User: The target is a winged helix-turn-helix transcriptional regulator from Candidatus Methanarcanum hacksteinii.

Target sequence: MELPATRSIHEGLDFEIVNKMESNPKITRTELASDLGVAESTISNHISSLIADGYIAREGSKKTGVWVILRK

Starting nanobody: QVQLAETGGGLVQPGGARTLSCAASESISSFQLLGWYRQAPGKPRELVAEISNRGLTKYGDSLKGRFTISRDNAANTVNLQMNNLAPEDTALYYCNAKKIEDEELSEYWGQGTQVTVSS

Predicted complex (target, then binder):
């Protein structure tokens, strides 16, 4: 029996970002950059990729919305 | 408003196969995630299969590799091939689509198509 072909985030900056969002769904890009010791532009680039691949999104308005994890 | 329409349900004998199809009112390439969920009477709705824009798939734990999700861009459908069906697969099967615009999630559901596996 073949194992299911499952891809998930297990390490690296994407993993850290998703974990932070899971723990604090209102976390901002600025807070992520500070917490993870990287430039805010680096966070923005990784978030854009995670959204494009369907890993994360925001629910609610831009002002009051929260991060939701769609897949890991 | 996005509309999703499921077809392919019906009565199936145990051990049989069936393909469900979900047609969307706009290009399926506009959705980051497309999938199938099911709900049997008295049970919570559960994930059956999900496929991303880039073809990454995820399947529900209880399916034991019997189901395959695929996209057909030419037909503008997302399809679920179901094999070796058993009575526990009897459920209302729903198409689901998730669109992300300006980072915001929108979620859409079909009305569902019934699959009944006779015992």
């Amino acid at each position: 029996m073949e194992l299911p072909a499952t891809r998930s985030i297990h390490e690296g900056l994407d993993f850290e970002i998703v974990n932070k969002m899971e723990s604090n769904p209102k976390i901002t890009r600025t807070e992520l950059a500070s917490d993870l010791g990287v430039a805010e532009s680096t966070i923005s680039n990784h978030i854009s990729s995670l959204i494009a691949d369907g890993y994360i999104a925001r629910e609610g308005s831009k002002k009051t919305g929260v991060w939701v994890i769609l897949r890991k | 408003q996005v509309q999703l329409a499921e077809t392919g349900g019906g009565l199936v004998q145990p051990g049989g196969a069936r393909t469900l199809s979900c047609a969307a009112s706009e290009s399926i390439s506009s959705f980051q995630l497309l999938g199938w969920y099911r709900q049997a009477p008295g049970k919570p709705r559960e994930l059956v299969a999900e496929i991303s824009n880039r073809g990454l798939t995820k399947y529900g734990d209880s399916l034991k590799g019997r189901f395959t999700i695929s996209r057909d861009n030419a037909a503008n459908t997302v399809n679920l091939q179901m094999n070796n069906l058993a009575p526990e697969d009897t459920a209302l099967y729903y198409c689901n689509a998730k669109k992300i615009e300006d980072e915001e999630l929108s979620e859409y559901w079909g009305q569902g198509t019934q699959v009944t596996v006779s015992s």

Reply: Every structure and every effect on binding described here comes from computation, not from experiment.

User: Numbering each chain sequentially, what does E104L in the binder's CDR3 do?

Reply: It ranks higher and becomes the running best. Glu104 only grazes the target's Arg58 and its loop from Gly60 to Lys62. Leu104 rests against Arg58, Ser61 and Lys62, and binder Asp102 also gains contact with Lys62. Arginine and lysine have long hydrocarbon stems, which probably give leucine a suitable surface.

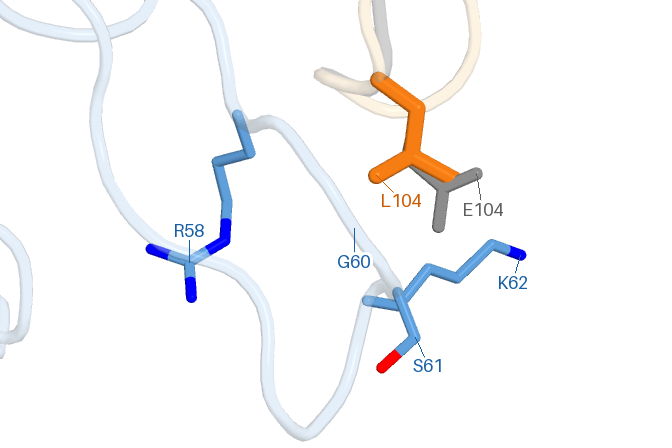
E104L is shown with the old side chain gray, the new one orange, and target Arg58, Gly60, Ser61 and Lys62 blue. Throughout, dashed lines are the polar contacts of just the one model drawn; the discussion ignores those that don't recur across predictions.

User: What about L104N at the same position?

Reply: By the model, this design is far less likely to bind, so Leu104 stays. Leucine lies against target Arg58, Ser61 and Lys62, whereas asparagine yields no reliable placement of the binder. A short polar side chain presumably cannot supply the same nonpolar contact.

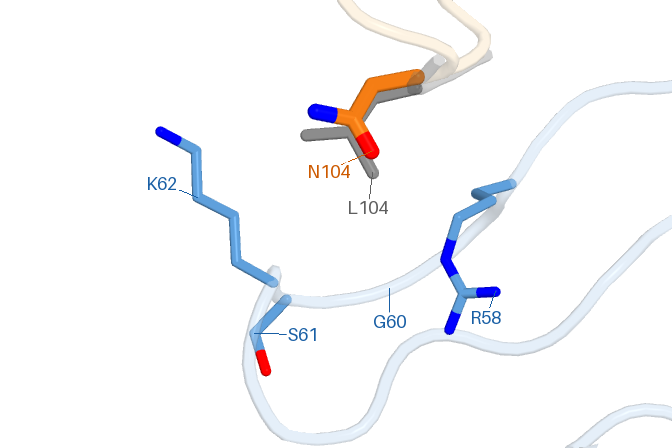
L104N appears beside target Arg58, Gly60, Ser61 and Lys62.

User: How does I100L in CDR3 fare?

Reply: It ranks far lower and is dropped. Ile100 sits against the target's helix residue Ile51 and strand residue Ala57, but with leucine the complex becomes uncertain. The two side chains are equal in size, which suggests that this patch needs isoleucine's shape, branched close to the backbone.

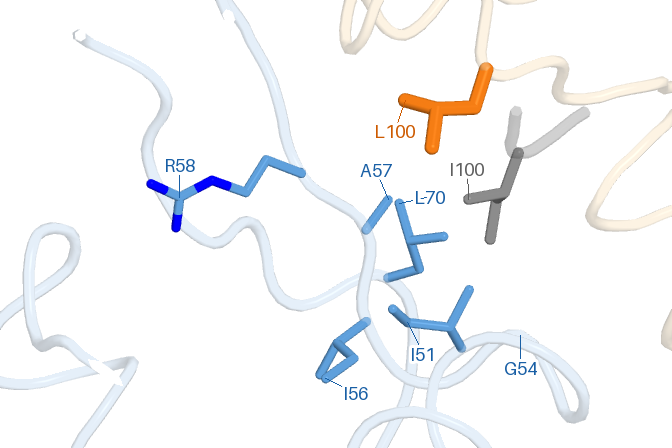
I100L is drawn with target residues including Ile51, Ile56 and Ala57.

User: And L33S, in CDR1?

Reply: The design ranks lower, and Leu33 is kept. Leucine touches target Gly54, Leu70 and Arg71, while the serine version has no dependable docking. Serine is probably too small and polar to cover those loop residues.

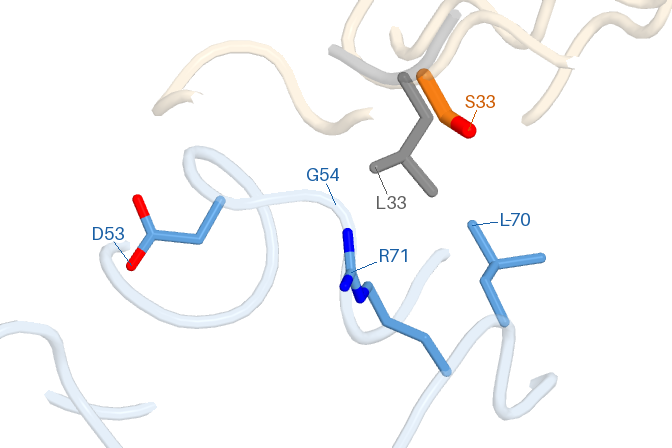
L33S is shown near target Asp53, Gly54, Leu70 and Arg71.

User: What if the replacement is L33R?

Reply: Binding is far less likely, by the model, and the running best stands. Leucine's contacts with target Gly54, Leu70 and Arg71 again give way to an uncertain arrangement. Arginine may be too long for the space, and it would bring positive charge near the target's Arg71.

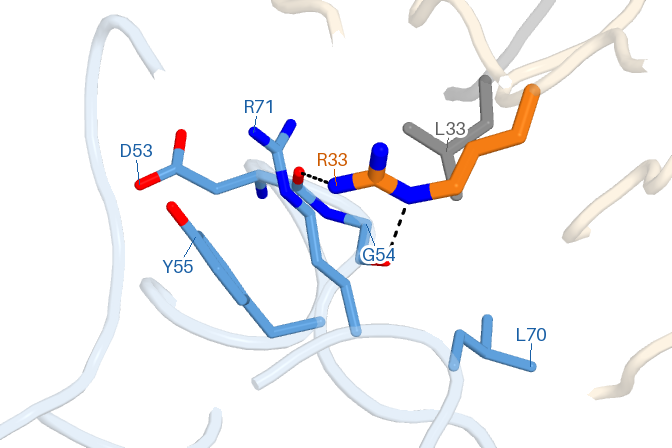
L33R appears with target Asp53, Gly54, Tyr55, Leu70 and Arg71.

User: What happens in the round with K58N, in CDR2?

Reply: The ranking is about the same, and the replacement is not kept. Binder Lys58 brushes target Arg71 and Lys72, while Asn58 brushes only Arg71. Binder Leu56 picks up contact with target Asp53, but trading one marginal polar contact for another seems to matter little.

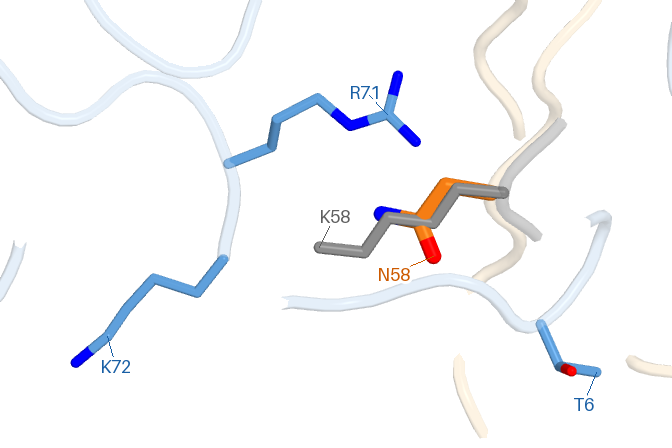
K58N is drawn beside target Thr6, Arg71 and Lys72.

User: How about K98R in CDR3?

Reply: It ranks lower, so Lys98 remains. Lysine lies against target Leu70, which arginine hardly reaches. A salt bridge appears between binder Glu50 and target Arg71, but apparently does not make up for the looser fit, even though position 98 keeps its charge.

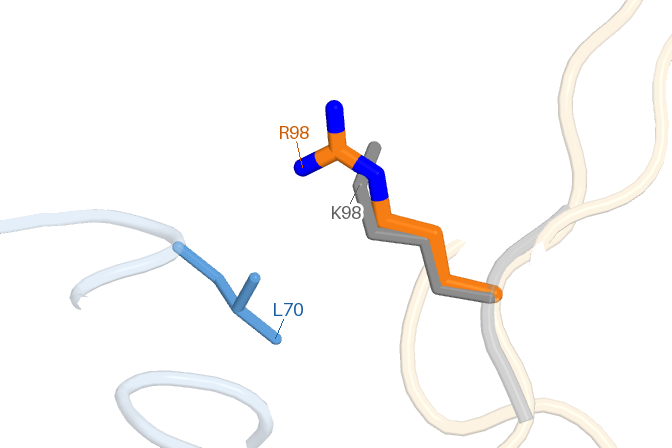
K98R is shown next to target Leu70.

User: What does E103G do?

Reply: The model makes it far less likely to bind, and it is discarded. Glu103, in CDR3, forms a salt bridge with target Arg29, leans on Ile51 and Arg58, and shares a backbone hydrogen bond with Arg58. With glycine, no trustworthy complex emerges. Losing the side chain removes the charge and packing surface, and the added flexibility may also loosen the backbone pairing.

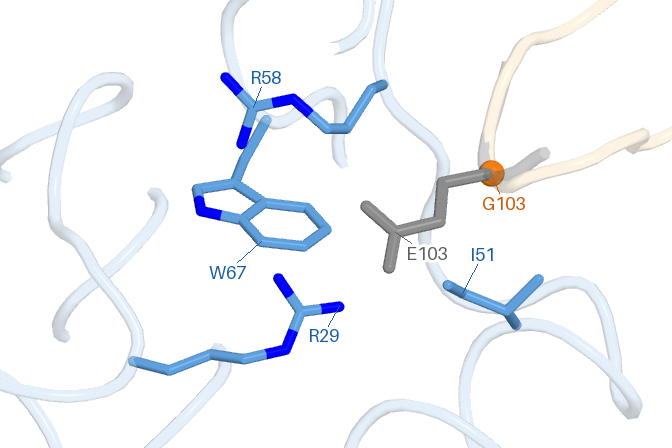
E103G appears among target Arg29, Ile51, Arg58 and Trp67.

User: Back in CDR2, what comes of K58I?

Reply: This design ranks higher, and the running best now carries E104L/K58I. Where lysine only skims target Arg71 and Lys72, Ile58 settles against Arg71, and the backbone of binder Leu56 gains a hydrogen bond to that arginine. Asparagine also removes the positive charge without helping, so the gain probably reflects nonpolar packing more than relief of repulsion.

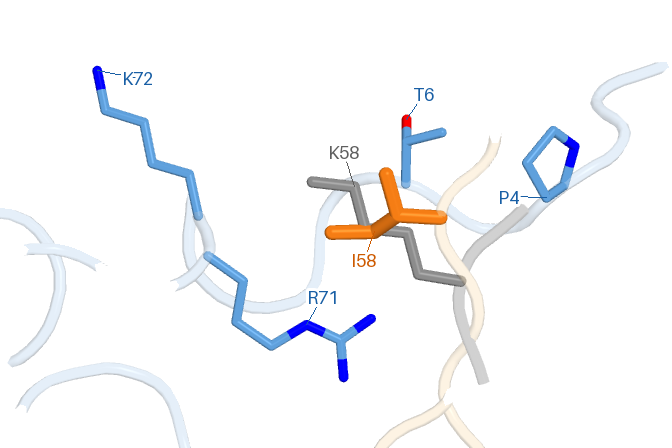
K58I is drawn with target Pro4, Thr6, Arg71 and Lys72.

User: And R54F in the same loop?

Reply: It ranks far lower, so Arg54 stays. Arginine both touches target Asp53 and forms a salt bridge with it, while phenylalanine only touches it. The binder also shifts: its Asn53 loses a hydrogen bond to the backbone of target Ala52, and its Ile100 comes away from target Ile51. A rigid nonpolar ring seems to suit this acidic spot poorly enough to disturb other contacts.

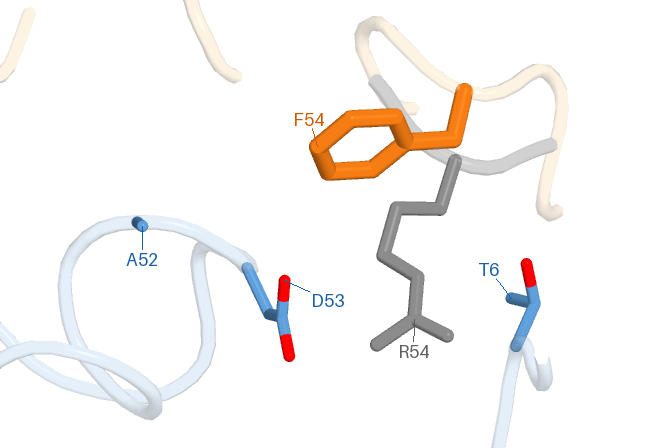
R54F is shown near target Thr6, Ala52 and Asp53.

User: What is the outcome for L56D?

Reply: It is far more likely to bind, by the model, making E104L/K58I/L56D the running best. Leu56 in CDR2 holds target Arg71 through a backbone hydrogen bond, whereas Asp56 forms a salt bridge with it. Binder Leu33 loses its contact with Arg71, but the new charge pairing appears to outweigh that.

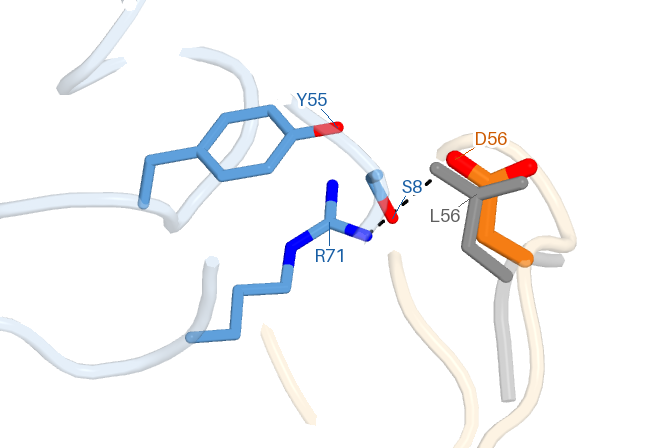
L56D appears beside target Ser8, Tyr55 and Arg71.

User: How does S52N in CDR2 compare?

Reply: It ranks about level and is not carried forward. Ser52 scarcely meets target Asp53 and Arg71, while Asn52 hydrogen-bonds to the Asp53 backbone and presses against Arg71. Binder Leu33 gains contact with target Gly54 and Arg71, and binder Gln32 moves from target Gly54 to Ala52. However, the salt bridge from binder Asp56 to Arg71 disappears, so gains and losses plausibly cancel.

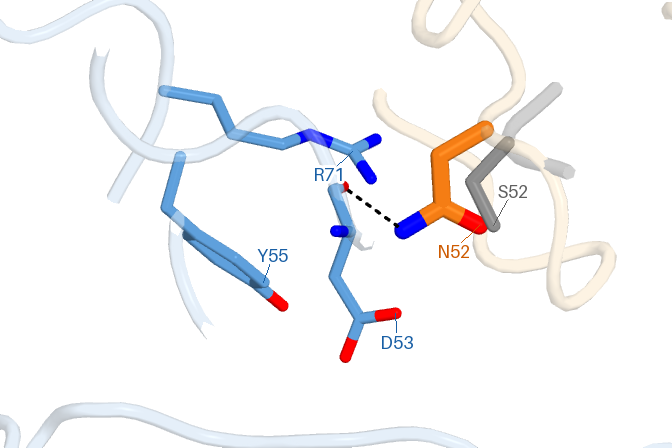
S52N is drawn with target Asp53, Tyr55 and Arg71.

User: What about R54K?

Reply: By the model, binding is about as likely as before, and Arg54 is retained. Lysine stays against target Asp53 but lacks arginine's salt bridge. Losing that bridge is therefore unlikely to explain the phenylalanine result alone, and a flexible, positive side chain may be enough here.

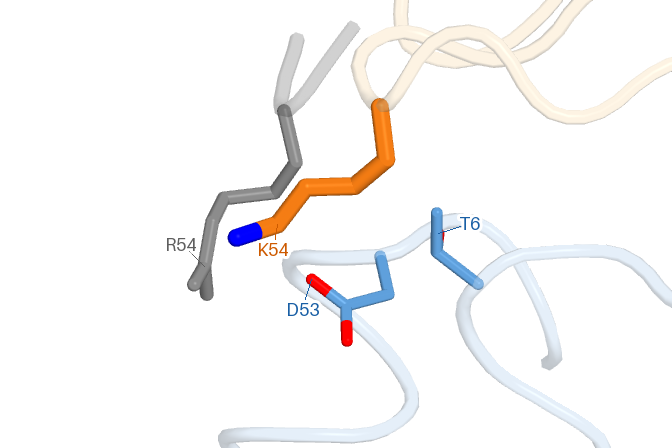
R54K is shown beside target Thr6 and Asp53.

User: What does the round with T57I show?

Reply: The ranking hardly moves, leaving the running best as it is. Thr57 in CDR2 has no lasting target contact, and isoleucine only just reaches target Pro4. Binder Arg54 comes near the like-charged target Arg7, but these changes have no clear net effect.

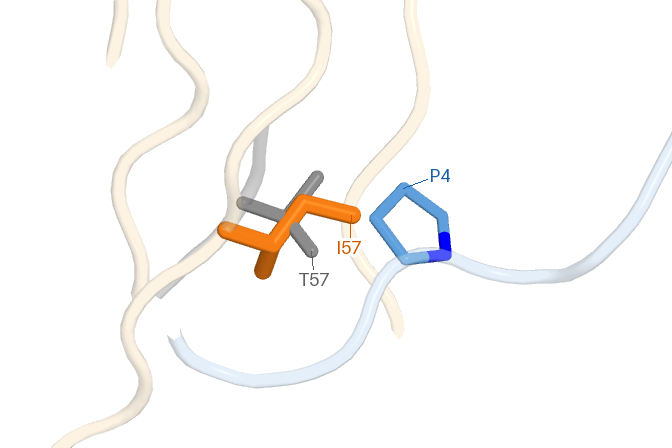
T57I appears near target Pro4.

User: And E101V in CDR3?

Reply: It ranks about the same and is left out. Neither glutamate nor valine makes steady contact with the target, which probably explains why exchanging a charge for a nonpolar group matters so little.

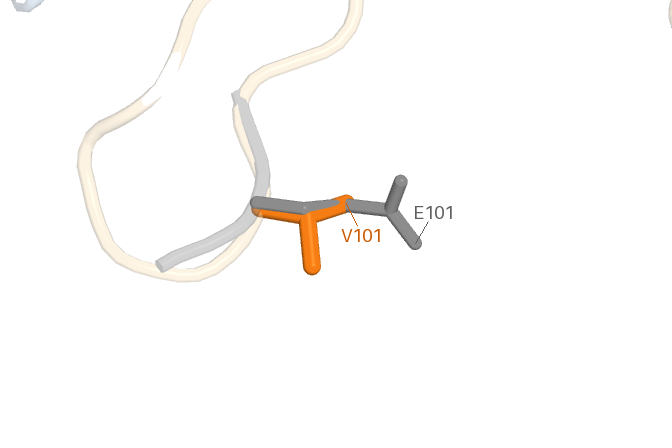
E101V is shown with no target residue close enough to draw.

User: How does L33M turn out?

Reply: It ranks far lower, so leucine stays. In the running best, Leu33 rests on target Leu70, while methionine lies against Arg71 instead. Together with the serine and arginine results, this suggests that the site needs leucine's compact, branched shape as well as its nonpolar character.

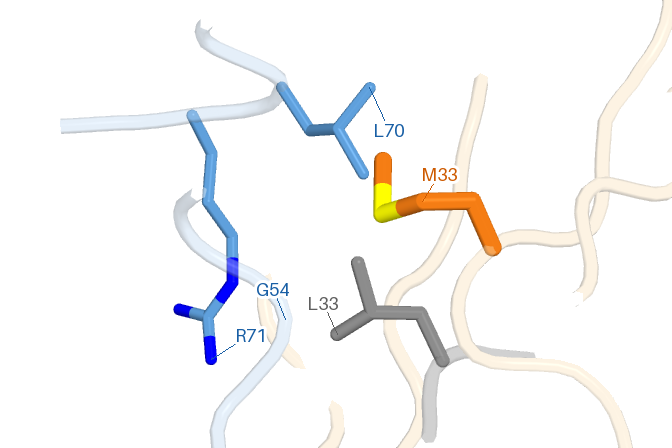
L33M is drawn beside target Gly54, Leu70 and Arg71.

User: What does K99L in CDR3 change?

Reply: The design is about equally likely to bind, by the model, and the replacement is not adopted. Neither side chain steadily engages the target. The neighboring binder Lys98 gains contact with target Leu70, without evident benefit.

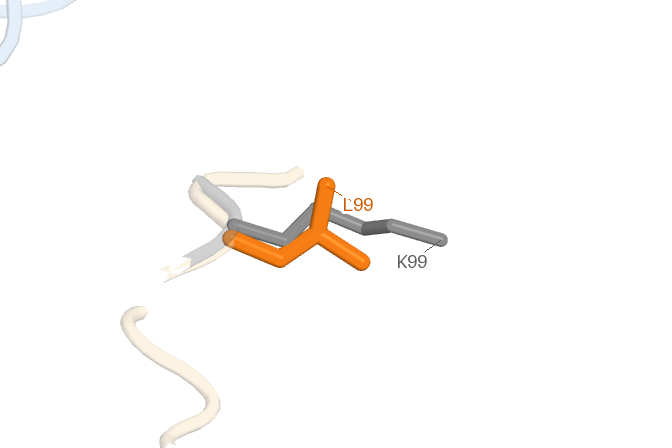
K99L appears with no target residue near enough to draw.

User: Which design is best overall, and what does this target want from a binder?

Reply: The best carries L56D/K58I/E104L. It ranks far higher than the starting nanobody, and its interface is predicted with confidence.

Final sequence: QVQLAETGGGLVQPGGARTLSCAASESISSFQLLGWYRQAPGKPRELVAEISNRGDTIYGDSLKGRFTISRDNAANTVNLQMNNLAPEDTALYYCNAKKIEDELLSEYWGQGTQVTVSS

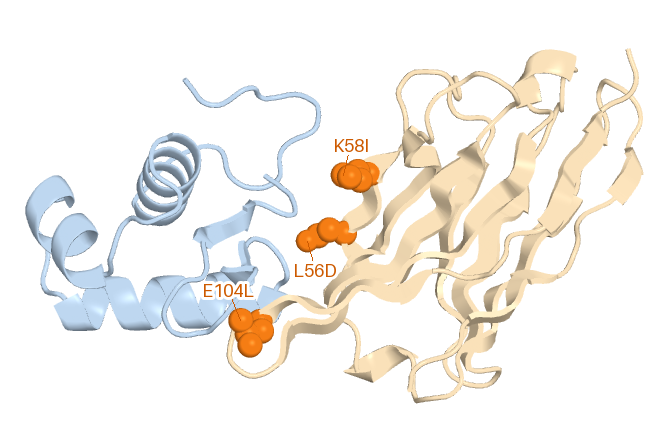
The whole final complex shows the target in pale blue and the binder in pale orange, with the L56D/K58I/E104L side chains as orange spheres.

The predictions favor a CDR3 that pairs its backbone with the target strand at Arg58, through binder Glu103 and Leu105. Around that pairing, they favor Glu103's negative charge facing target Arg29, isoleucine at 100 against target Ile51 and Ala57, and leucine at 104 along target Arg58, Ser61 and Lys62. Binder Asp102 adds a salt bridge to Lys62.

In CDR2, they favor meeting target Arg71 with an acid at 56 and a nonpolar side chain at 58, and placing arginine or lysine at 54 beside target Asp53. Near target Leu70, they prefer the binder's Leu33 and Lys98 to the alternatives tried.

The changes to avoid, by the model, are asparagine at 104, glycine at 103, phenylalanine at 54, and serine or arginine at 33. Even the mild-looking I100L, L33M and K98R rank lower, so the predictions favor preserving side-chain shape at these packed positions.